Biochemist: The target is a phage-related protein from Xanthomonadaceae, possibly a single domain: MKENAEKIEAQFVPLELVFVDSTLKDLKKLPKDKRTQIGNSLTAVQHGRAPFLQFAHLHLPKGMSAIELKINGSPGFRCVYTTKVAGKLHVVYVGKKTTDGTDRQLIELVIKRVRKLS

The starting minibinder is: NQLEYLEELMKDLWDEILDLYKKMEKIKNDPKNEEKYESYKEEYHSMREWFLNLYFIYMRLKKRQQ

Predicted starting complex, target first:
């Protein structure tokens, strides 16, 4: 029992959540219920679980990885995070999806922000 | 500034947590709503953890500005 409790505690060291650049300000601009949906998903990921929201791996240049959380609708919303840096969960994009097929601007910004993470 | 954004986010989130708590209390101990109650309870715990994350970020940034 004591050994199991110690093992369980060691397994639940959550990732440190870090908002890159303006992403915290961008999150504040979203409707309250959308902020909470994103926040609940980020919390799940911090503890090694899958996010609650729909998500996809972004296709990024070699050596880069990021996950895009999706809230669909009119308007839709997107949140991108990466675990590139050990022990951390970096939020690198938060925003409203305003047009179909405009993921280029999102991708370019994500690449820029991920590259500067040490 | 980021401290102000966090304060506003935490205030809004606390109101959402209280609203969810009220919903939970309305259906508490109702066998017809047992699954819904458990779903609300899971969401409630997740929202409180999210609030603590914002609070820890807030305290860290506040300490750095002193």

Where do they meet?

Structural biologist: The binder's first helix lies along target Leu24 and the basic Lys25, Lys28, Lys32 and Arg35. Its second runs from target Thr36, Asn40, Thr43 and Gln46 to a strand carrying Glu16, Leu17 and Phe19. All structures and binding effects here are computed, not measured, and may be mistaken.

Biochemist: What does p.Tyr5Trp + p.Glu49Asp do to the binder? Tyr5 rests on target Lys25 and Lys28, Glu49 on target Thr43.

Structural biologist: Predicted affinity decreases sharply. No reliable pose emerges, so poor accommodation of the bulkier ring is only a guess.

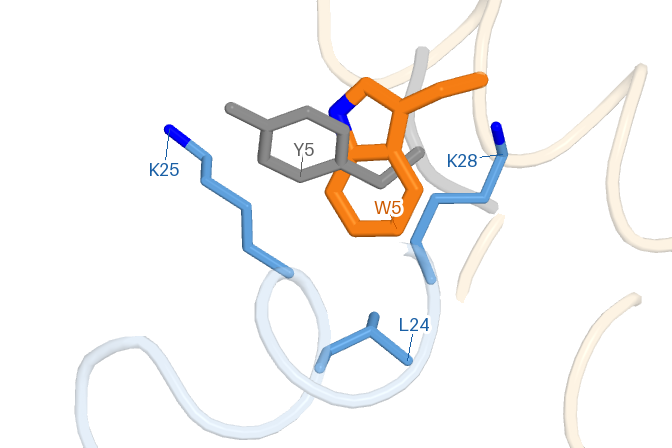
p.Tyr5Trp beside target Leu24, Lys25 and Lys28, with the old side chain gray, the new one orange and target residues blue. Only one of the repeated predictions is pictured each time, with dashes for its possible hydrogen bonds; the discussion ignores those that don't recur across predictions.

Biochemist: And p.Leu6Lys + p.Glu16Phe? Leu6 touches target Leu24, while binder Glu16 contacts target Lys32 and hydrogen-bonds to Thr36.

Structural biologist: The modelled interaction gets much weaker, and placement is uncertain. Lysine probably suits a hydrophobic contact poorly, and phenylalanine cannot supply that hydrogen bond.

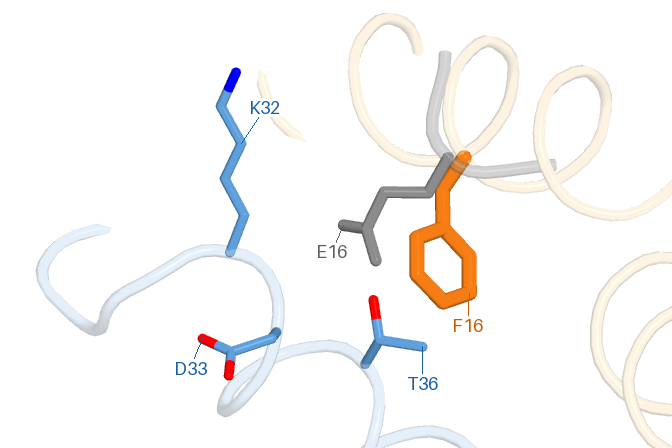
p.Glu16Phe overlaid on the earlier pose, near target Lys32, Asp33 and Thr36.

Biochemist: In p.Leu6Tyr + p.Glu8Arg, the leucine on target Leu24 changes along with a glutamate salt-bridged to target Lys28.

Structural biologist: That underperforms badly in silico, with no dependable pose. Arginine may turn attraction to the lysine into repulsion.

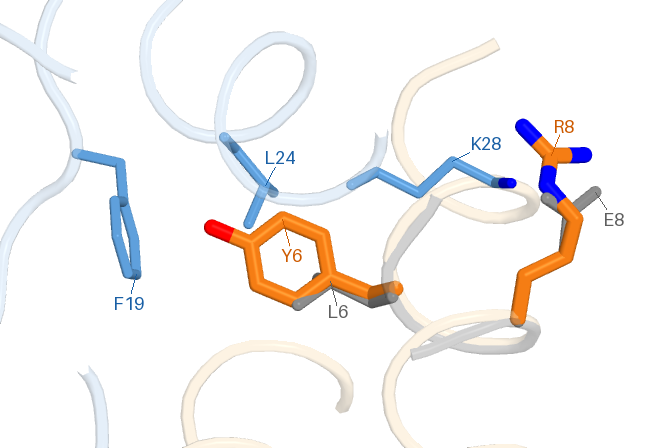
p.Leu6Tyr + p.Glu8Arg overlaid on the earlier pose, near target Phe19, Leu24 and Lys28.

Biochemist: What about p.Leu6Tyr + p.Ile57Gln? Leu6 meets target Leu24, and Ile57 covers target Leu17 and Phe19.

Structural biologist: Predicted binding is reduced. Tyr6 still touches Leu24, and Gln57 hydrogen-bonds to Leu17's backbone, but binder Asp12 loses its salt bridge to target Lys32. The new bond may not repay the lost hydrophobic packing.

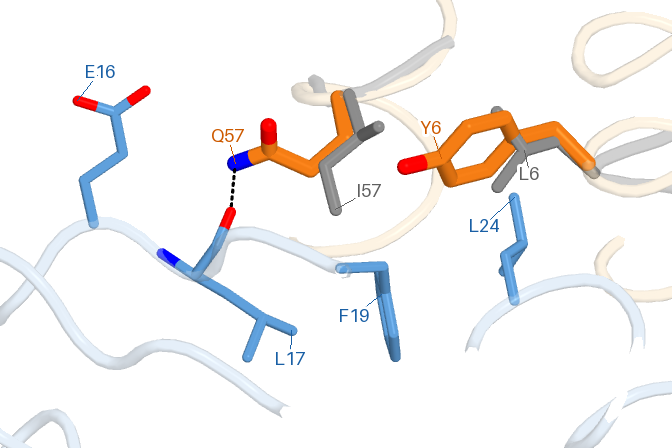
p.Leu6Tyr + p.Ile57Gln with target Glu16, Leu17, Phe19 and Leu24.

Biochemist: Next is p.Leu6Ile + p.Arg60His, altering that Leu24 contact and a salt bridge to target Glu16.

Structural biologist: The predicted effect is negative. Ile6 keeps its contact, but His60 has no stable partner, and binder Ser46 stops hydrogen-bonding to target Asn40. The missing salt bridge is a plausible cause.

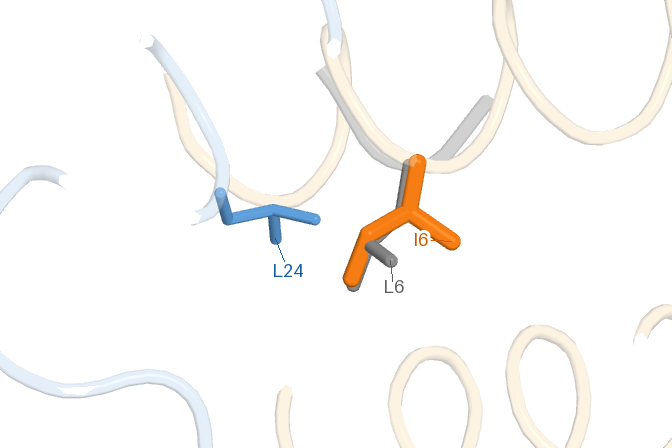
p.Leu6Ile beside target Leu24.

Biochemist: How does p.Glu42Gln + p.Glu43Asn fare? Glu42 has no lasting target contact, and Glu43 only grazes target Asn40.

Structural biologist: Predicted affinity increases, making this the current lead. Binder Asn43 hydrogen-bonds to Asn40 as Ser46 gives up its own bond there, and Gln42 remains unengaged. The new pairing or the removal of two charges could be responsible.

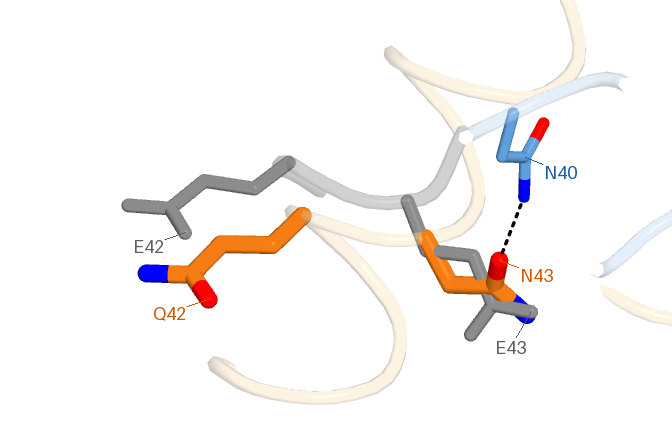
p.Glu42Gln + p.Glu43Asn near target Asn40.

Biochemist: From there, p.Glu49Ser + p.Trp50Thr? Glu49 now pairs with target Arg49, and Trp50 sits against target Leu17, Leu27 and Gly39.

Structural biologist: Predicted binding is essentially unchanged, so the current lead stays. Neither new residue holds a contact, and the binder docks differently. This therefore doesn't show that tryptophan is dispensable in the original pose.

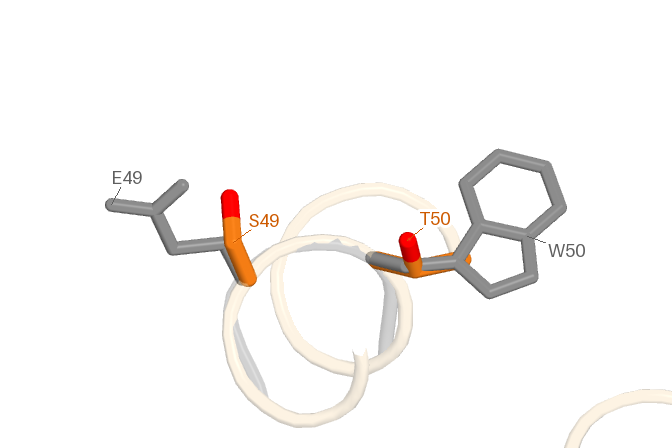
p.Glu49Ser + p.Trp50Thr with the old binder overlaid on the new pose and no target residue close enough to draw.

Biochemist: Consider p.Leu6Arg + p.Arg60Gln. Leu6 leans on target Leu24, and Arg60 lies against target Glu16 in a salt bridge.

Structural biologist: The predicted effect is strongly negative, and docking is unreliable. Putting charge at a hydrophobic contact and removing it from an ion pair could both hurt.

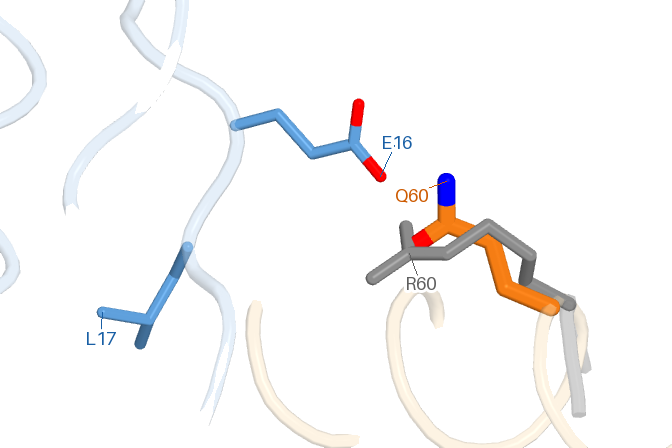
p.Arg60Gln overlaid on the earlier pose, near target Glu16 and Leu17.

Biochemist: And p.Glu8Arg + p.Glu16Ile? The first glutamate pairs with target Lys28, and the second contacts target Lys32 and Thr36.

Structural biologist: Modelled affinity decreases steeply, without a trustworthy pose. Charge reversal at position 8 is again suspect, and isoleucine cannot hydrogen-bond to Thr36.

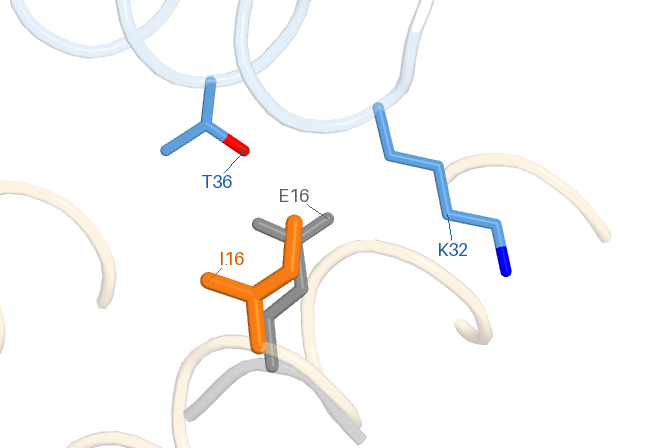
p.Glu16Ile overlaid on the earlier pose, near target Lys32 and Thr36.

Biochemist: With p.Glu8His + p.Asp12Ile, we replace Glu8, salt-bridged to target Lys28, and Asp12, bridged to target Lys32 and Arg35.

Structural biologist: Predicted binding is greatly reduced, and the model cannot settle on an arrangement. This basic surface likely needs acidic partners.

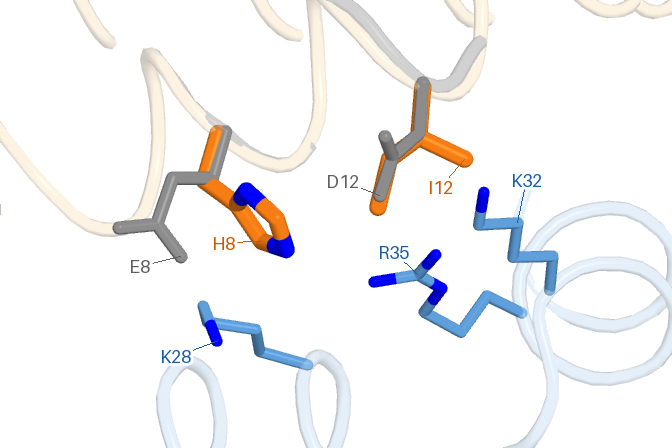
p.Glu8His + p.Asp12Ile overlaid on the earlier pose, near target Lys28, Lys32 and Arg35.

Biochemist: What of p.Leu9Thr + p.Glu49Asp? Leu9 nestles among target Leu24, Lys28 and Arg35, while Glu49 pairs with target Arg49.

Structural biologist: It underperforms heavily in silico, with no convincing pose. Threonine may underfill the leucine's space, and aspartate may fall short of the arginine.

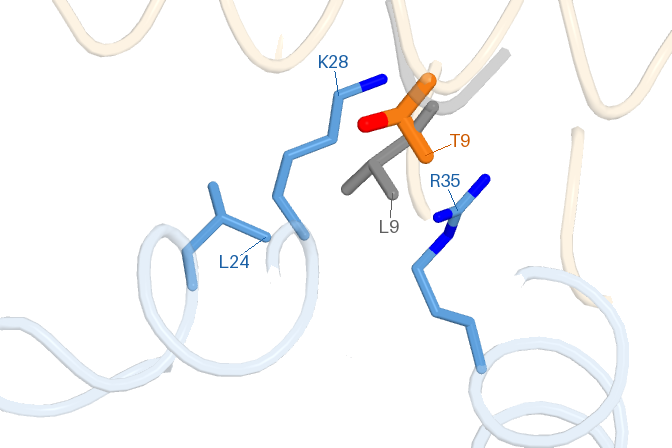
p.Leu9Thr with target Leu24, Lys28 and Arg35.

Biochemist: Then comes p.Gln2Trp + p.Asn53Val. Gln2 touches target Leu24, and Asn53 hydrogen-bonds to target Gln46.

Structural biologist: The modelled interaction gets far weaker. The binder shifts, neither replacement keeps a contact, and its Tyr5 and Asp12 lose packing against the target. The displacement probably matters, though either mutation could cause it.

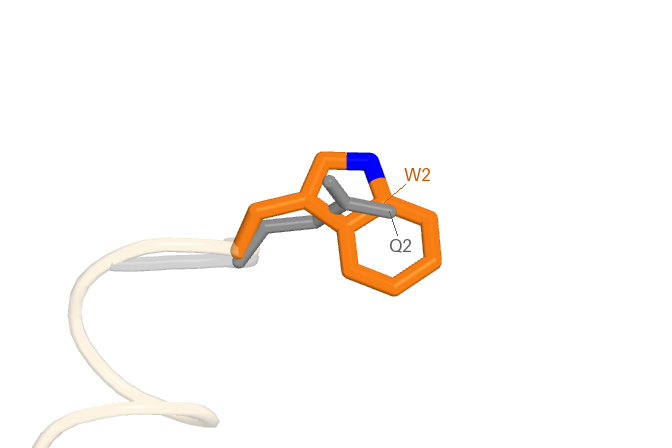
p.Gln2Trp with the old binder overlaid on the new pose and no target residue close enough to draw.

Biochemist: How about p.Glu16Gln + p.Ile57Val? Binder Glu16 touches target Lys32 and hydrogen-bonds to Thr36, and Ile57 currently rests on target Leu17.

Structural biologist: Predicted binding is improved, and both mutations join the current lead. Gln16 preserves both contacts, suggesting that this position needs hydrogen bonding more than charge. Val57 meets both Leu17 and Phe19 of the target, so it may fit more snugly, but the contributions can't be separated.

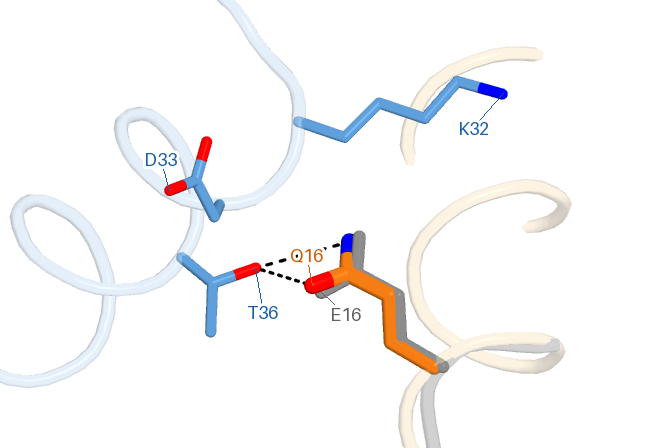
p.Glu16Gln with target Lys32, Asp33 and Thr36.

Biochemist: Building on that, p.Tyr5Asp + p.Asn53Ala? Tyr5 lies across target Leu24, Lys25 and Lys28, and Asn53 hydrogen-bonds to target Thr43 and Gln46.

Structural biologist: This outperforms the current lead in silico and replaces it. Asp5 forms salt bridges with both lysines and still touches Leu24. Ala53 only brushes the target, binder Leu54 gains contact with target Phe19, and Gln16 leaves target Lys32. Charge complementarity probably helps, and alanine may let the second helix settle closer.

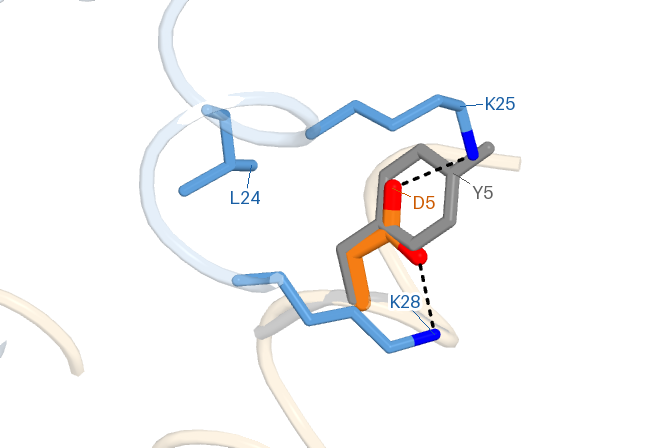
p.Tyr5Asp with target Leu24, Lys25 and Lys28.

Biochemist: What happens with p.Leu6Trp + p.Glu49Asp? Leu6 sits on target Leu24, and Glu49 now just skims target Thr43 and His47.

Structural biologist: Predicted affinity decreases markedly. Trp6 reaches target Phe19 as well as Leu24, but binder Gln2, Asp5 and Leu9 all lose Leu24, as though the ring crowds them out. Asp49 hardly contacts Thr43 and could share the blame, since every variant carrying it fares much worse.

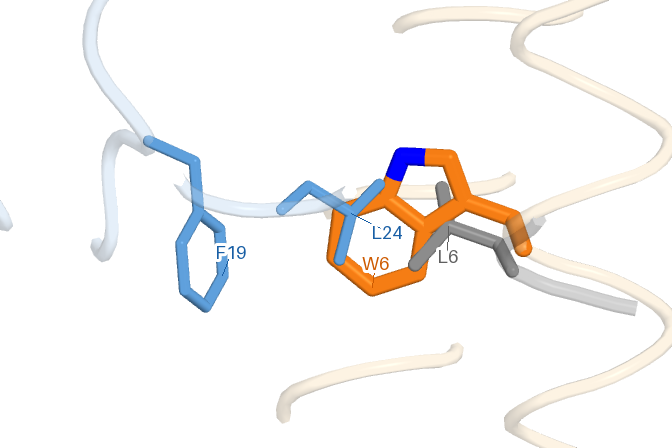
p.Leu6Trp with target Phe19 and Leu24.

Biochemist: And p.Asp12Ser + p.Ala53Leu? Asp12 touches target Lys32 and pairs with Arg35, while Ala53 grazes target Leu17, Thr43 and Gln46.

Structural biologist: The modelled interaction gets weaker. Leu53 packs against those three, but Ser12 offers only a hydrogen bond to Arg35. The extra packing may not make up for the salt bridge, or may itself be unwelcome.

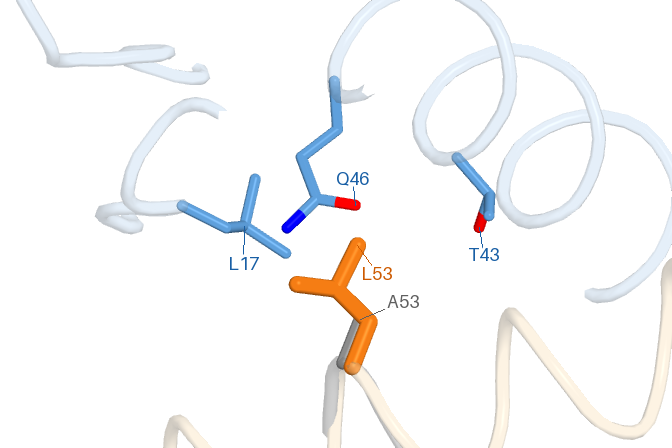
p.Ala53Leu with target Leu17, Thr43 and Gln46.

Biochemist: Take p.Ser46Pro + p.Val57His. Ser46 lies against target Asn40, and Val57 against target Leu17 and Phe19.

Structural biologist: Predicted binding is reduced. Pro46 adds target Phe52, and His57 keeps Phe19 while hydrogen-bonding to Leu17's backbone. However, binder Asn43 loses its hydrogen bond and Leu54 its packing. Proline may distort the helix, and histidine may be too large or polar.

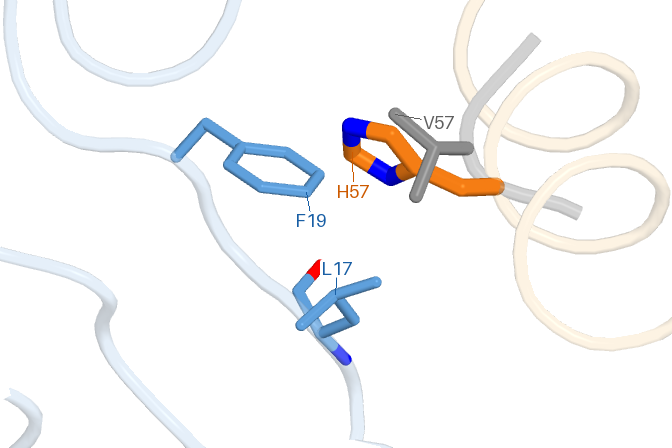
p.Val57His with target Leu17 and Phe19.

Biochemist: What about p.Ala53Leu + p.Val57Arg, changing the light touch on target Leu17, Thr43 and Gln46 and the packing on Leu17 and Phe19?

Structural biologist: The predicted effect is strongly negative. Leu53 contacts Leu17 and Gln46, while Arg57 turns to target Val18 and forms a salt bridge with target Glu16. Binder Gln2 and Trp50 gain contacts, but Arg60 loses a hydrogen bond to Leu17's backbone. Arg57 may compete with Arg60 while abandoning the hydrophobic patch.

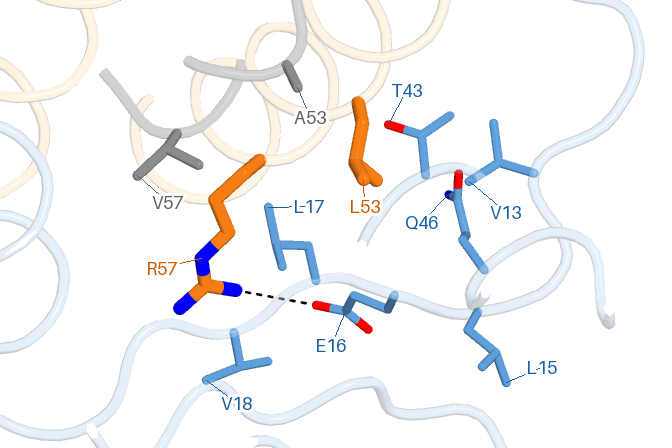
p.Ala53Leu + p.Val57Arg with target Glu16, Leu17, Val18, Thr43 and Gln46.

Biochemist: And p.Asp12Glu + p.Ala53Asn? Asp12 engages target Lys32 and Arg35, and Ala53 sits lightly by target Leu17, Thr43 and Gln46.

Structural biologist: It underperforms by a wide margin in silico. Glu12 keeps the Arg35 salt bridge but leaves Lys32, which binder Gln16 picks up. Asn53 restores hydrogen bonds to Thr43 and Gln46. These contacts don't explain so large a drop.

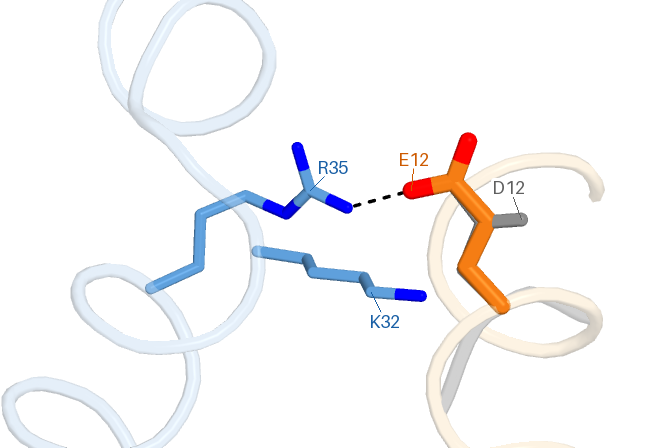
p.Asp12Glu with target Lys32 and Arg35.

Biochemist: Which design comes out best overall?

Structural biologist: The one carrying p.Tyr5Asp + p.Glu16Gln + p.Glu42Gln + p.Glu43Asn + p.Asn53Ala + p.Ile57Val. Its predicted binding is greatly improved over the start, and its interface is modelled with confidence: NQLEDLEELMKDLWDQILDLYKKMEKIKNDPKNEEKYESYKQNYHSMREWFLALYFVYMRLKKRQQ

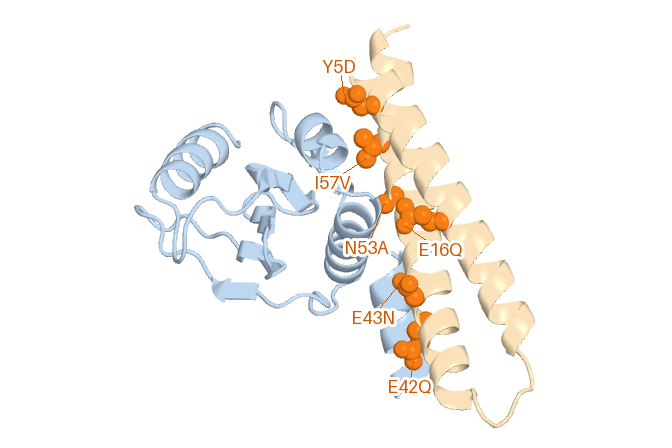
The whole final complex, with the target pale blue, the binder pale orange and side chains differing from the start as orange spheres.

Biochemist: So what does this target want from a binder?

Structural biologist: Mutations come in pairs, so individual preferences are inferences. On the first helix, the predictions favor acidic Asp5, Glu8 and Asp12 facing the target's lysines and Arg35, leucines at 6 and 9 against target Leu24, and a hydrogen-bonding side chain at 16 for target Thr36.

On the second, they favor Asn43 for target Asn40, a small residue at 53, and Arg60 for target Glu16. Trp50, Leu54 and a compact Val57 cover the hydrophobic patch around target Leu17 and Phe19.

They disfavor removing or reversing the charges at 8 and 12, bulky or basic residues at 6, nonpolar ones at 16, aspartate at 49, and larger polar side chains at 57, even when those add contacts.